Scientist: The target is a Clan AA aspartic protease from unclassified Ignavibacteriota.

Target sequence: MQTIGRIEKVNLVDLGFLDLDSKIDSGASTSALHAQNIKKVKIDDKYYVIFRMLDKSHPSYEDNDIKLPLYKIKRVKSSNGFTQKRYSIQTRMKLGKKIYRIEFTLTDRKDMKYPILLGTKFLKKKFLIDVSNKFIISSQ

Starting minibinder: QEEGDDEEVSLLDRADFQIEFLKLNKLSARRRKIAREIVKEAAADSKDPEVQRKYRQIIEILDEQERQ

Predicted complex (target, then binder):
């Protein structure tokens, strides 16, 4: 099992986003990606999600939308008891020398320091978390 | 092992995924430059003719987007 730091840099290789900071989040199940204007659309009997990647504060931001096949609709319960829908997508993420197929829920996290959270679904059976260090895998 | 969620992917699966992505999305010049470098590195890692053909297809799609 490989050791992963509490923060790592990743590439979203299909989308063309390099060196994104990712927080390793053992308290979350499904990984999350920061996006805006998230909506579901239907094209030729298939569902897609359209979203704006990141936000204007990020140096990799571009003023254009991305379209990907809808993977799942996730229902999460907020702290006040109301249910929220979240859409997920699959894409490829390079971490270190390996490229993974990964599911991301899309969320508008305006106060988010990191564009990506990597959850336990991705981490389990692959990584041991070193909470004292950053950029262990991504500095290799 | 589990259903293959969040697994390392083969070179062929990477190419197929990229082809489908590019059919849905026109990349900016910045993103196309990044995509070309990624494809070049992946193609150098394999001598499989099917892999080479798929990655050439990706380059053709990127070239078409650039002309638009």
């Amino acid at each position: 099992m490989q050791t992963i730091g509490r923060i790592e840099k990743v590439n979203l290789v299909d989308l063309g986003f390099l060196d994104l900071d990712s927080k390793i989040d053992s308290g979350a199940s499904t990984s999350a990606l920061h996006a805006q204007n998230i909506k579901k659309v239907k094209i030729d009997d298939k569902y897609y999600v359209i979203f704006r990647m990141l936000d204007k504060s990020h140096p990799s931001y571009e003023d254009n939308d991305i379209k990907l096949p809808l993977y799942k609709i996730k229902r999460v319960k907020s702290s006040n008891g109301f249910t929220q829908k979240r859409y997920s997508i699959q894409t490829r993420m390079k971490l270190g020398k390996k490229i993974y197929r990964i599911e991301f829920t899309l969320t508008d996290r305006k106060d988010m320091k990191y564009p990506i959270l990597l959850g336990t679904k991705f981490l389990k059976k692959k990584f041991l978390i070193d909470v004292s260090n950053k950029f262990i895998i991504s500095s290799q | 092992q589990e259903e293959g969620d969040d697994e390392e992917v083969s070179l062929l699966d990477r190419a197929d995924f990229q082809i489908e992505f590019l059919k849905l999305n026109k990349l900016s010049a910045r993103r196309r430059k990044i995509a070309r470098e990624i494809v070049k590195e992946a193609a150098a890692d394999s001598k499989d003719p099917e892999v080479q053909r798929k990655y050439r297809q990706i380059i053709e799609i990127l070239d078409e987007q650039e002309r638009q």

All structures and binding effects here are computed rather than measured.

Is binding lost with S to H at position 28 and I to D at 34? The binder's loop residue S28 hydrogen-bonds to target E62, and I34 in helix 2 rests against target G16 and L18.

Colleague: Yes, predicted binding declines. H28 keeps the bond, but D34 loses G16. A charge may be unwelcome beside nonpolar L18, though neither mutation is isolated.

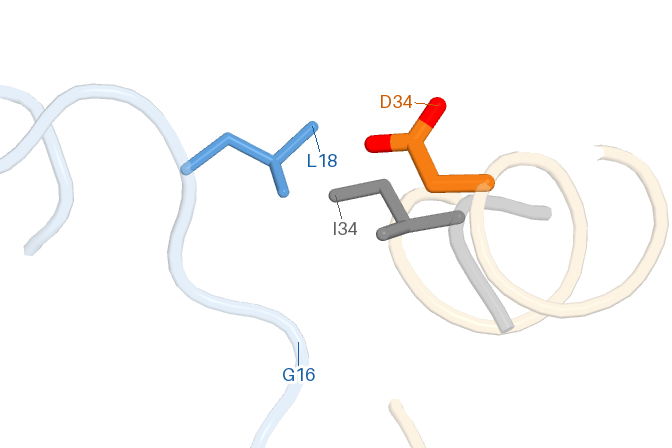
I to D at 34 near target G16 and L18, with the old side chain gray, the new orange and target residues blue. These views use one predicted model apiece and draw its polar contacts as dashes; the text counts only contacts that most of the models share.

Scientist: Tell me what F to M at 21, R to K at 30 and R to M at 31 do to affinity. In helix 1, F21 contacts target D14, L15, I66 and L68. In helix 2, both arginines bond to target backbone, and R31 forms a salt bridge with E62.

Colleague: They lower predicted affinity sharply. M21 keeps only D14, and although K30 pairs with E62, the arginines' backbone bonds vanish. These losses may add up.

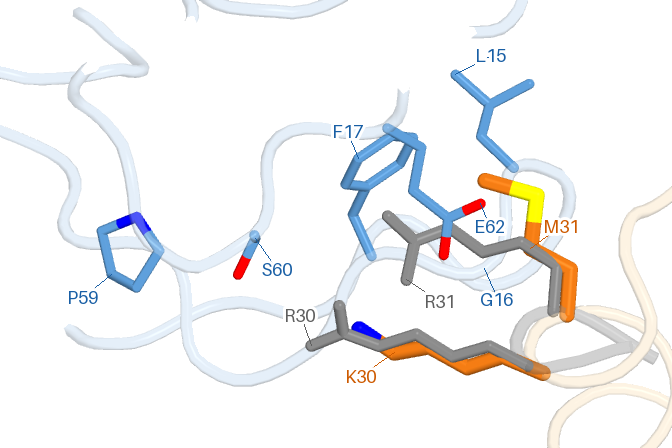
R to M at 31 and R to K at 30, near target G16, P59, S60 and E62.

Scientist: What is the expected affinity change for Q to N at 18 with L to T at 24? In helix 1, Q18 hydrogen-bonds to target R92, and L24 lies against target Y48 and P69.

Colleague: A decrease. N18 only grazes target D14, and T24 target K67. The shorter side chains probably lack reach, and threonine offers less nonpolar surface.

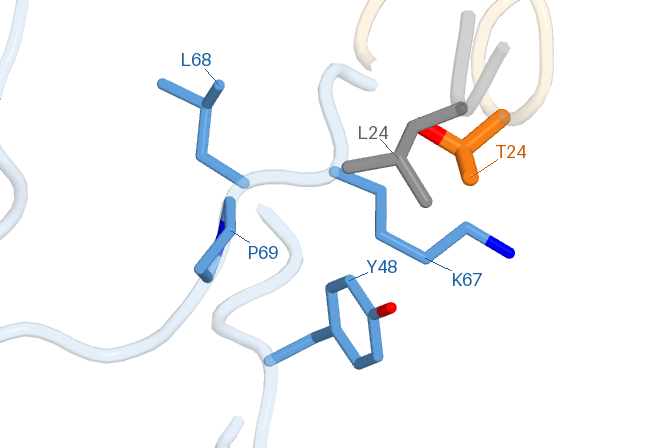
L to T at 24, near target Y48, K67 and P69.

Scientist: Hypothetically, would F to I at 17, R to D at 31 and I to V at 38 make binding worse or better? Binder F17 in helix 1 covers target Q90, T91 and R92, R31 pairs with E62, and I38 in helix 2 meets target V13.

Colleague: Far worse, by prediction. No reliable bound arrangement emerges, so repulsion between D31 and target E62 is only a guess.

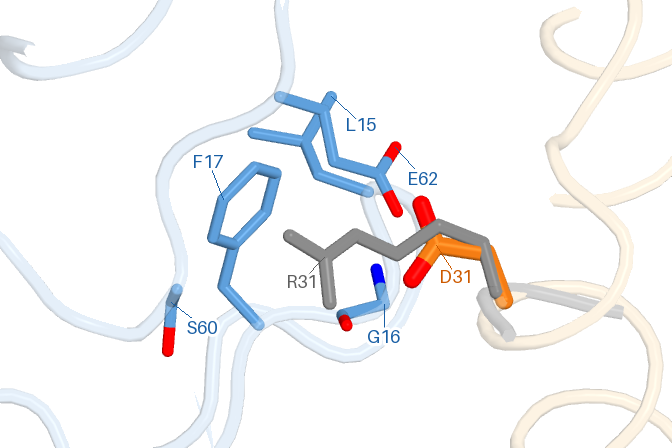
R to D at 31, laid onto the earlier pose, near target G16 and E62.

Scientist: Does Q to R at 18, replacing the partner of target R92, reduce affinity?

Colleague: No, predicted affinity seems steady. R18 forms a salt bridge with target D14 and bonds to the backbone of V13 and D14, perhaps offsetting the lost bond. The starting sequence remains the working design.

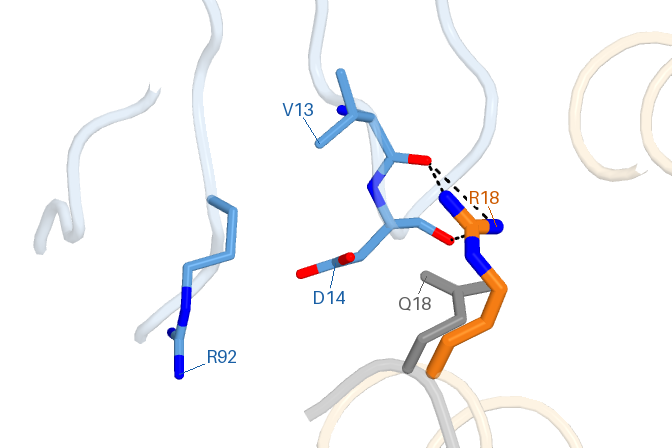
Q to R at 18, near target V13, D14 and R92.

Scientist: Is binding lost with D to Y at 6, S to E at 28 and I to V at 38? D6, in the binder's opening loop, bonds to the backbone of target R101 and E103. S28 bonds to E62, and I38 touches V13.

Colleague: Yes, modelled binding declines. Y6 lies against target I102, K121 and F122 without those bonds, E28 puts an acid beside E62, and V38 hardly reaches V13. Each could contribute.

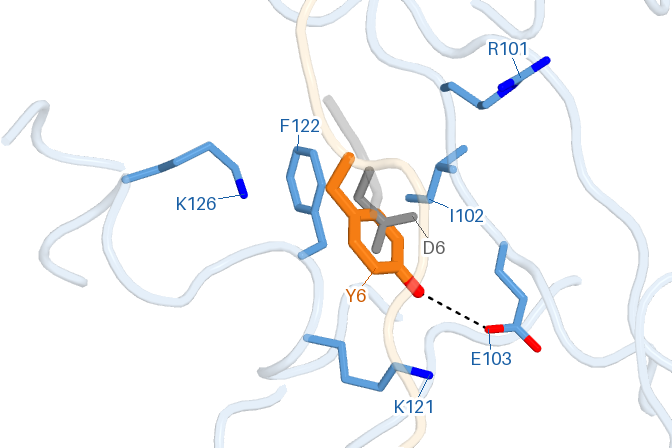
D to Y at 6, near target R101, E103, K121 and F122.

Scientist: Tell me what F to W at 17, F to L at 21 and R to H at 31 do. The originals meet the target's Q90 to R92 strand, its patch around L68, and E62, respectively.

Colleague: They leave predicted affinity about unchanged. W17 adds target R101, L21 keeps only D14, and H31 loses E62 but bonds to the backbone of target D14 through G16. Gains and losses may cancel.

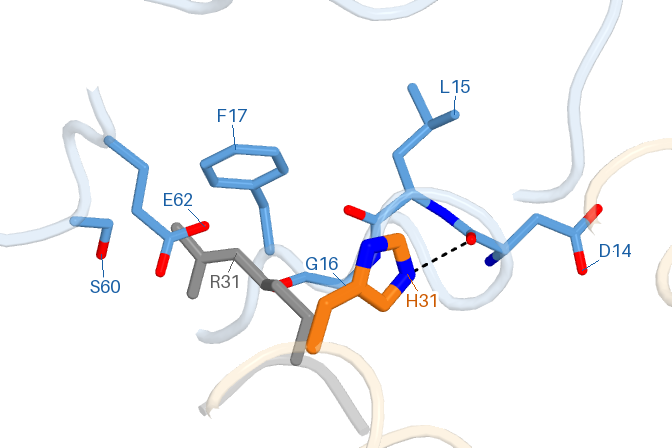
R to H at 31, near target D14, L15, G16 and E62.

Scientist: What is the expected change for I to L at 38, against target V13?

Colleague: An increase, so L38 enters the working design. It still touches V13, where leucine's shape may fit better. Binder D6 also gains a salt bridge with target K121.

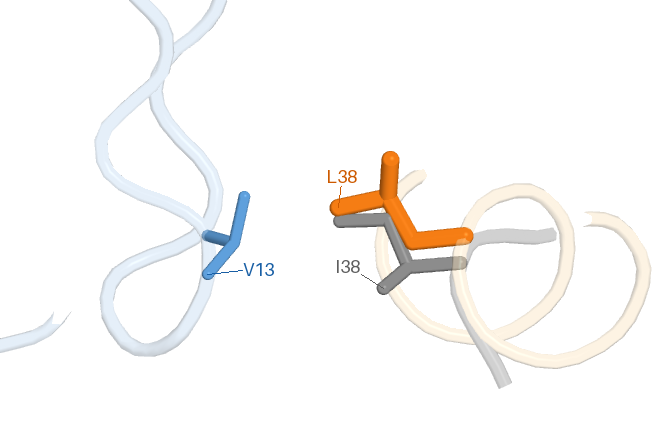
I to L at 38, beside target V13.

Scientist: Would E to P at 2 and F to V at 21 make binding worse or better? Loop residue E2 has no lasting contact, while F21 touches target D14, L15, I66 and L68.

Colleague: Better, by prediction, and both carry forward. P2 stays free, and V21 keeps D14 and L68. Binder D13 gains a salt bridge with target R92, so helix 1 may settle differently, but neither mutation can be credited alone.

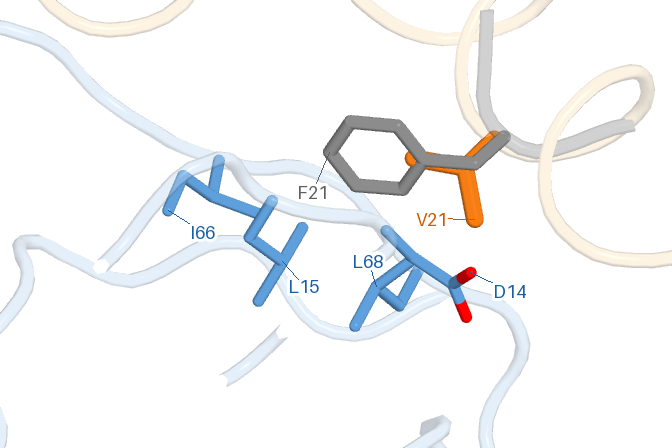
F to V at 21, near target D14, L15, I66 and L68.

Scientist: Do D to E at 5, R to H at 30 and I to V at 34 reduce affinity? Loop residue D5 bonds through its backbone to target R101, R30 bonds to target P59, and I34 touches G16 and L18.

Colleague: No, computed affinity seems steady, and none is kept. E5 preserves the charge and bond, H30 skims target E62, and V34 retains G16. The P59 and L18 contacts appear dispensable here.

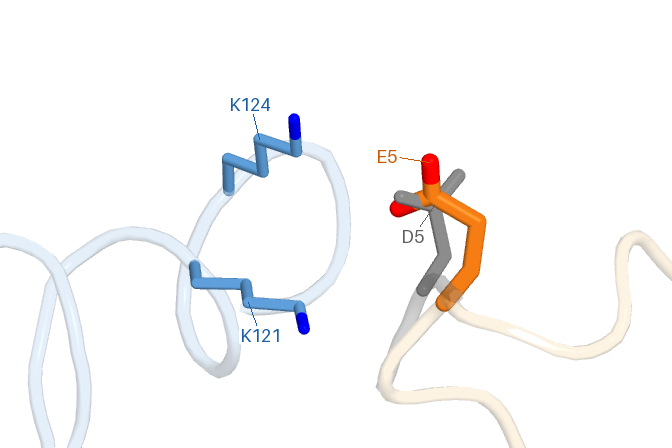
D to E at 5, with target K121 and K124.

Scientist: Is binding lost with R to T at 14, F to Q at 17 and R to Q at 31? In helix 1, R14 touches target V13, R92 and I99, and F17 touches target D14 and Q90 through R92. R31 pairs with E62.

Colleague: No, a gain is predicted, and all three join the working design. T14 keeps those contacts, Q17 hydrogen-bonds to D14, and Q31 bonds to target N64 and the L15 backbone. The new bonds may help, as may removing a positive charge beside R92.

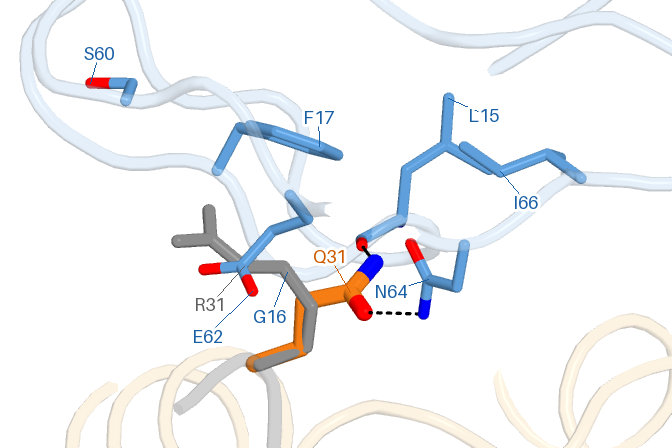
R to Q at 31, near target L15, E62 and N64.

Scientist: Tell me what D to L at 5 and D to N at 6 do. D5's backbone bonds to target R101, while D6 pairs with target K121 and bonds to the E103 backbone.

Colleague: They lower predicted affinity greatly. Those interactions disappear, leaving L5 against E103 and N6 against target F122 and K126. Binder D13 also loses R92. Removing both acids may unsettle the loop on this basic surface.

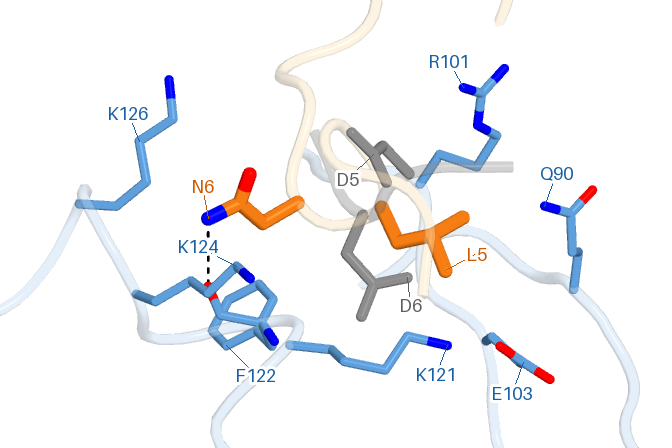
D to L at 5 and D to N at 6, near target R101, E103, K121 and F122.

Scientist: What is the expected change for G to P at 4 with A to V at 35? Loop residue G4 brushes target Y71 and Q90, and A35 in helix 2 has no regular partner.

Colleague: A decrease. P4's backbone bonds to target K121 and V35 grazes target V13, D14 and G16, but helix 1 loses its R92 salt bridge and D14 hydrogen bond. Added stiffness or bulk might shift the binder.

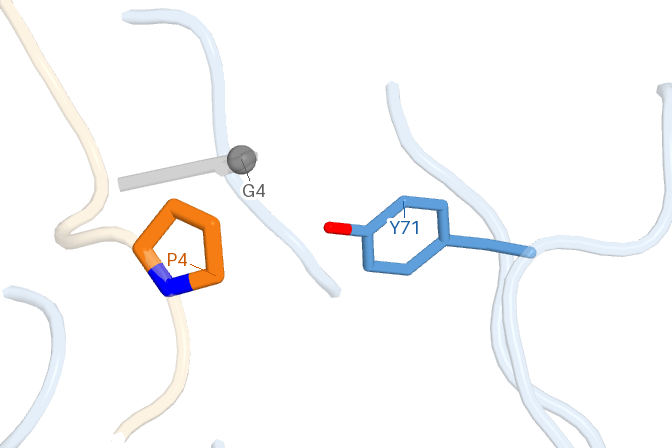
G to P at 4 near target Y71, with the old binder laid onto the new pose.

Scientist: Would D to L at 5, A to V at 35 and Y to A at 55, in helix 3, make binding worse or better? Only D5 has a steady partner, target R101.

Colleague: Worse, as modelled. L5 and V35 make glancing contacts, A55 makes none, and binder D13 again loses R92. Both L5 and V35 recur from weaker variants, so either may be responsible.

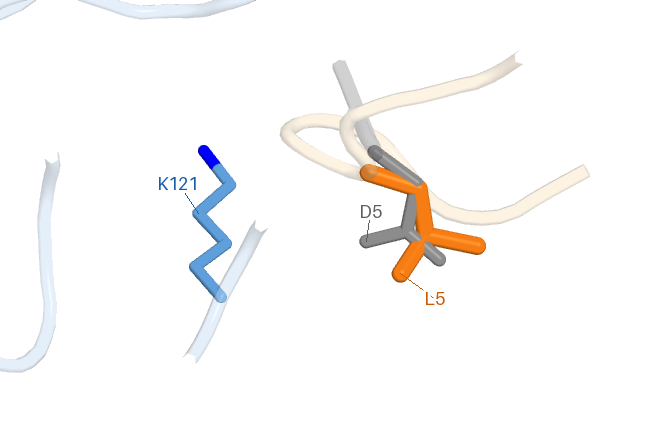
D to L at 5, with target K121.

Scientist: Does D to N at 6 alone, neutralizing the partner of target K121, reduce affinity?

Colleague: No, predicted affinity seems steady. N6 bonds to the backbone of target F122 and K124, and binder D5 takes over the E103 bond. The earlier large drop therefore probably involves L5, alone or together with N6.

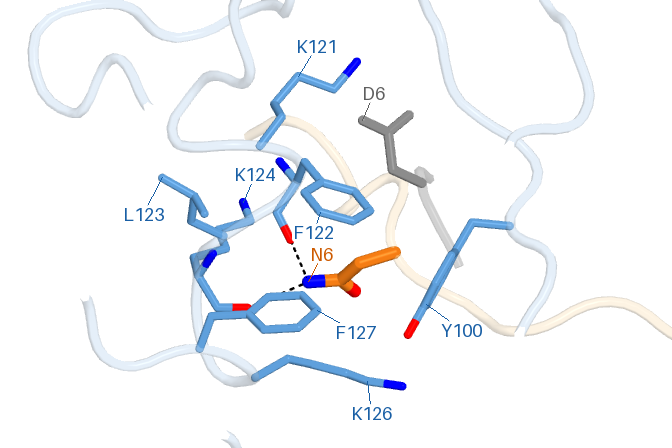
D to N at 6, near target K121, F122, K124 and K126.

Scientist: Is binding lost with Q to V at 18? Q18 now lies against target V13 and D14.

Colleague: No, it's predicted to be preserved. V18 touches both, suggesting the amide is unnecessary. The working design stands.

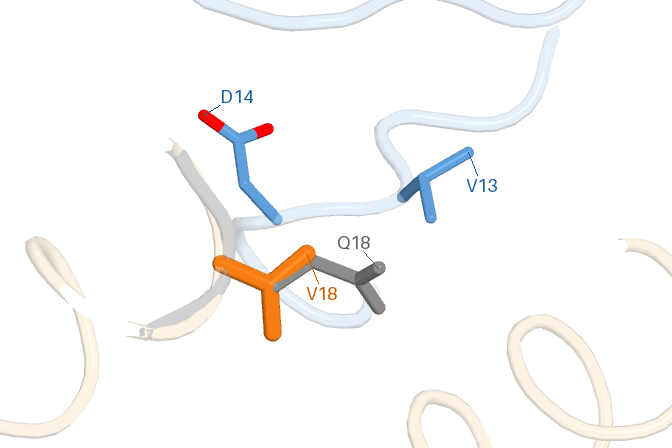
Q to V at 18, beside target V13 and D14.

Scientist: Which design is best overall?

Colleague: The one carrying P2, T14, Q17, V21, Q31 and L38, predicted to bind far better than the start: QPEGDDEEVSLLDTADQQIEVLKLNKLSARQRKIARELVKEAAADSKDPEVQRKYRQIIEILDEQERQ

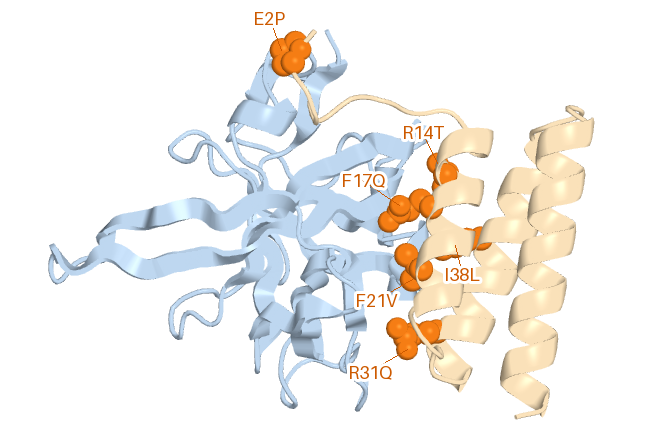
The final complex, with the target pale blue, the binder pale orange and changed side chains as orange spheres.

Scientist: What does this target want from a binder?

Colleague: The predictions favor an acidic opening loop against target K98, R101 and K121, with binder E7 and V9 pairing backbone to backbone along the target's strand. Position 5 accepts either acid, and 6 tolerates asparagine with D5 present.

Around target D14 and R92, they favor acidic D13 with neutral, polar T14 and Q17, and near target N64, hydrogen-bonding Q31. Those three mutations are supported only as a group. Nonpolar contacts come from V21, L24, I34 and L38, with leucine against target V13 the only isolated gain. Position 18 is permissive.

They disfavor leucine at 5, especially with 6 neutralized. Less certainly, since these come in combined variants, they argue against acids at 28, 31 and 34, smaller side chains at 24 and 38, proline at 4, tyrosine at 6 and valine at 35.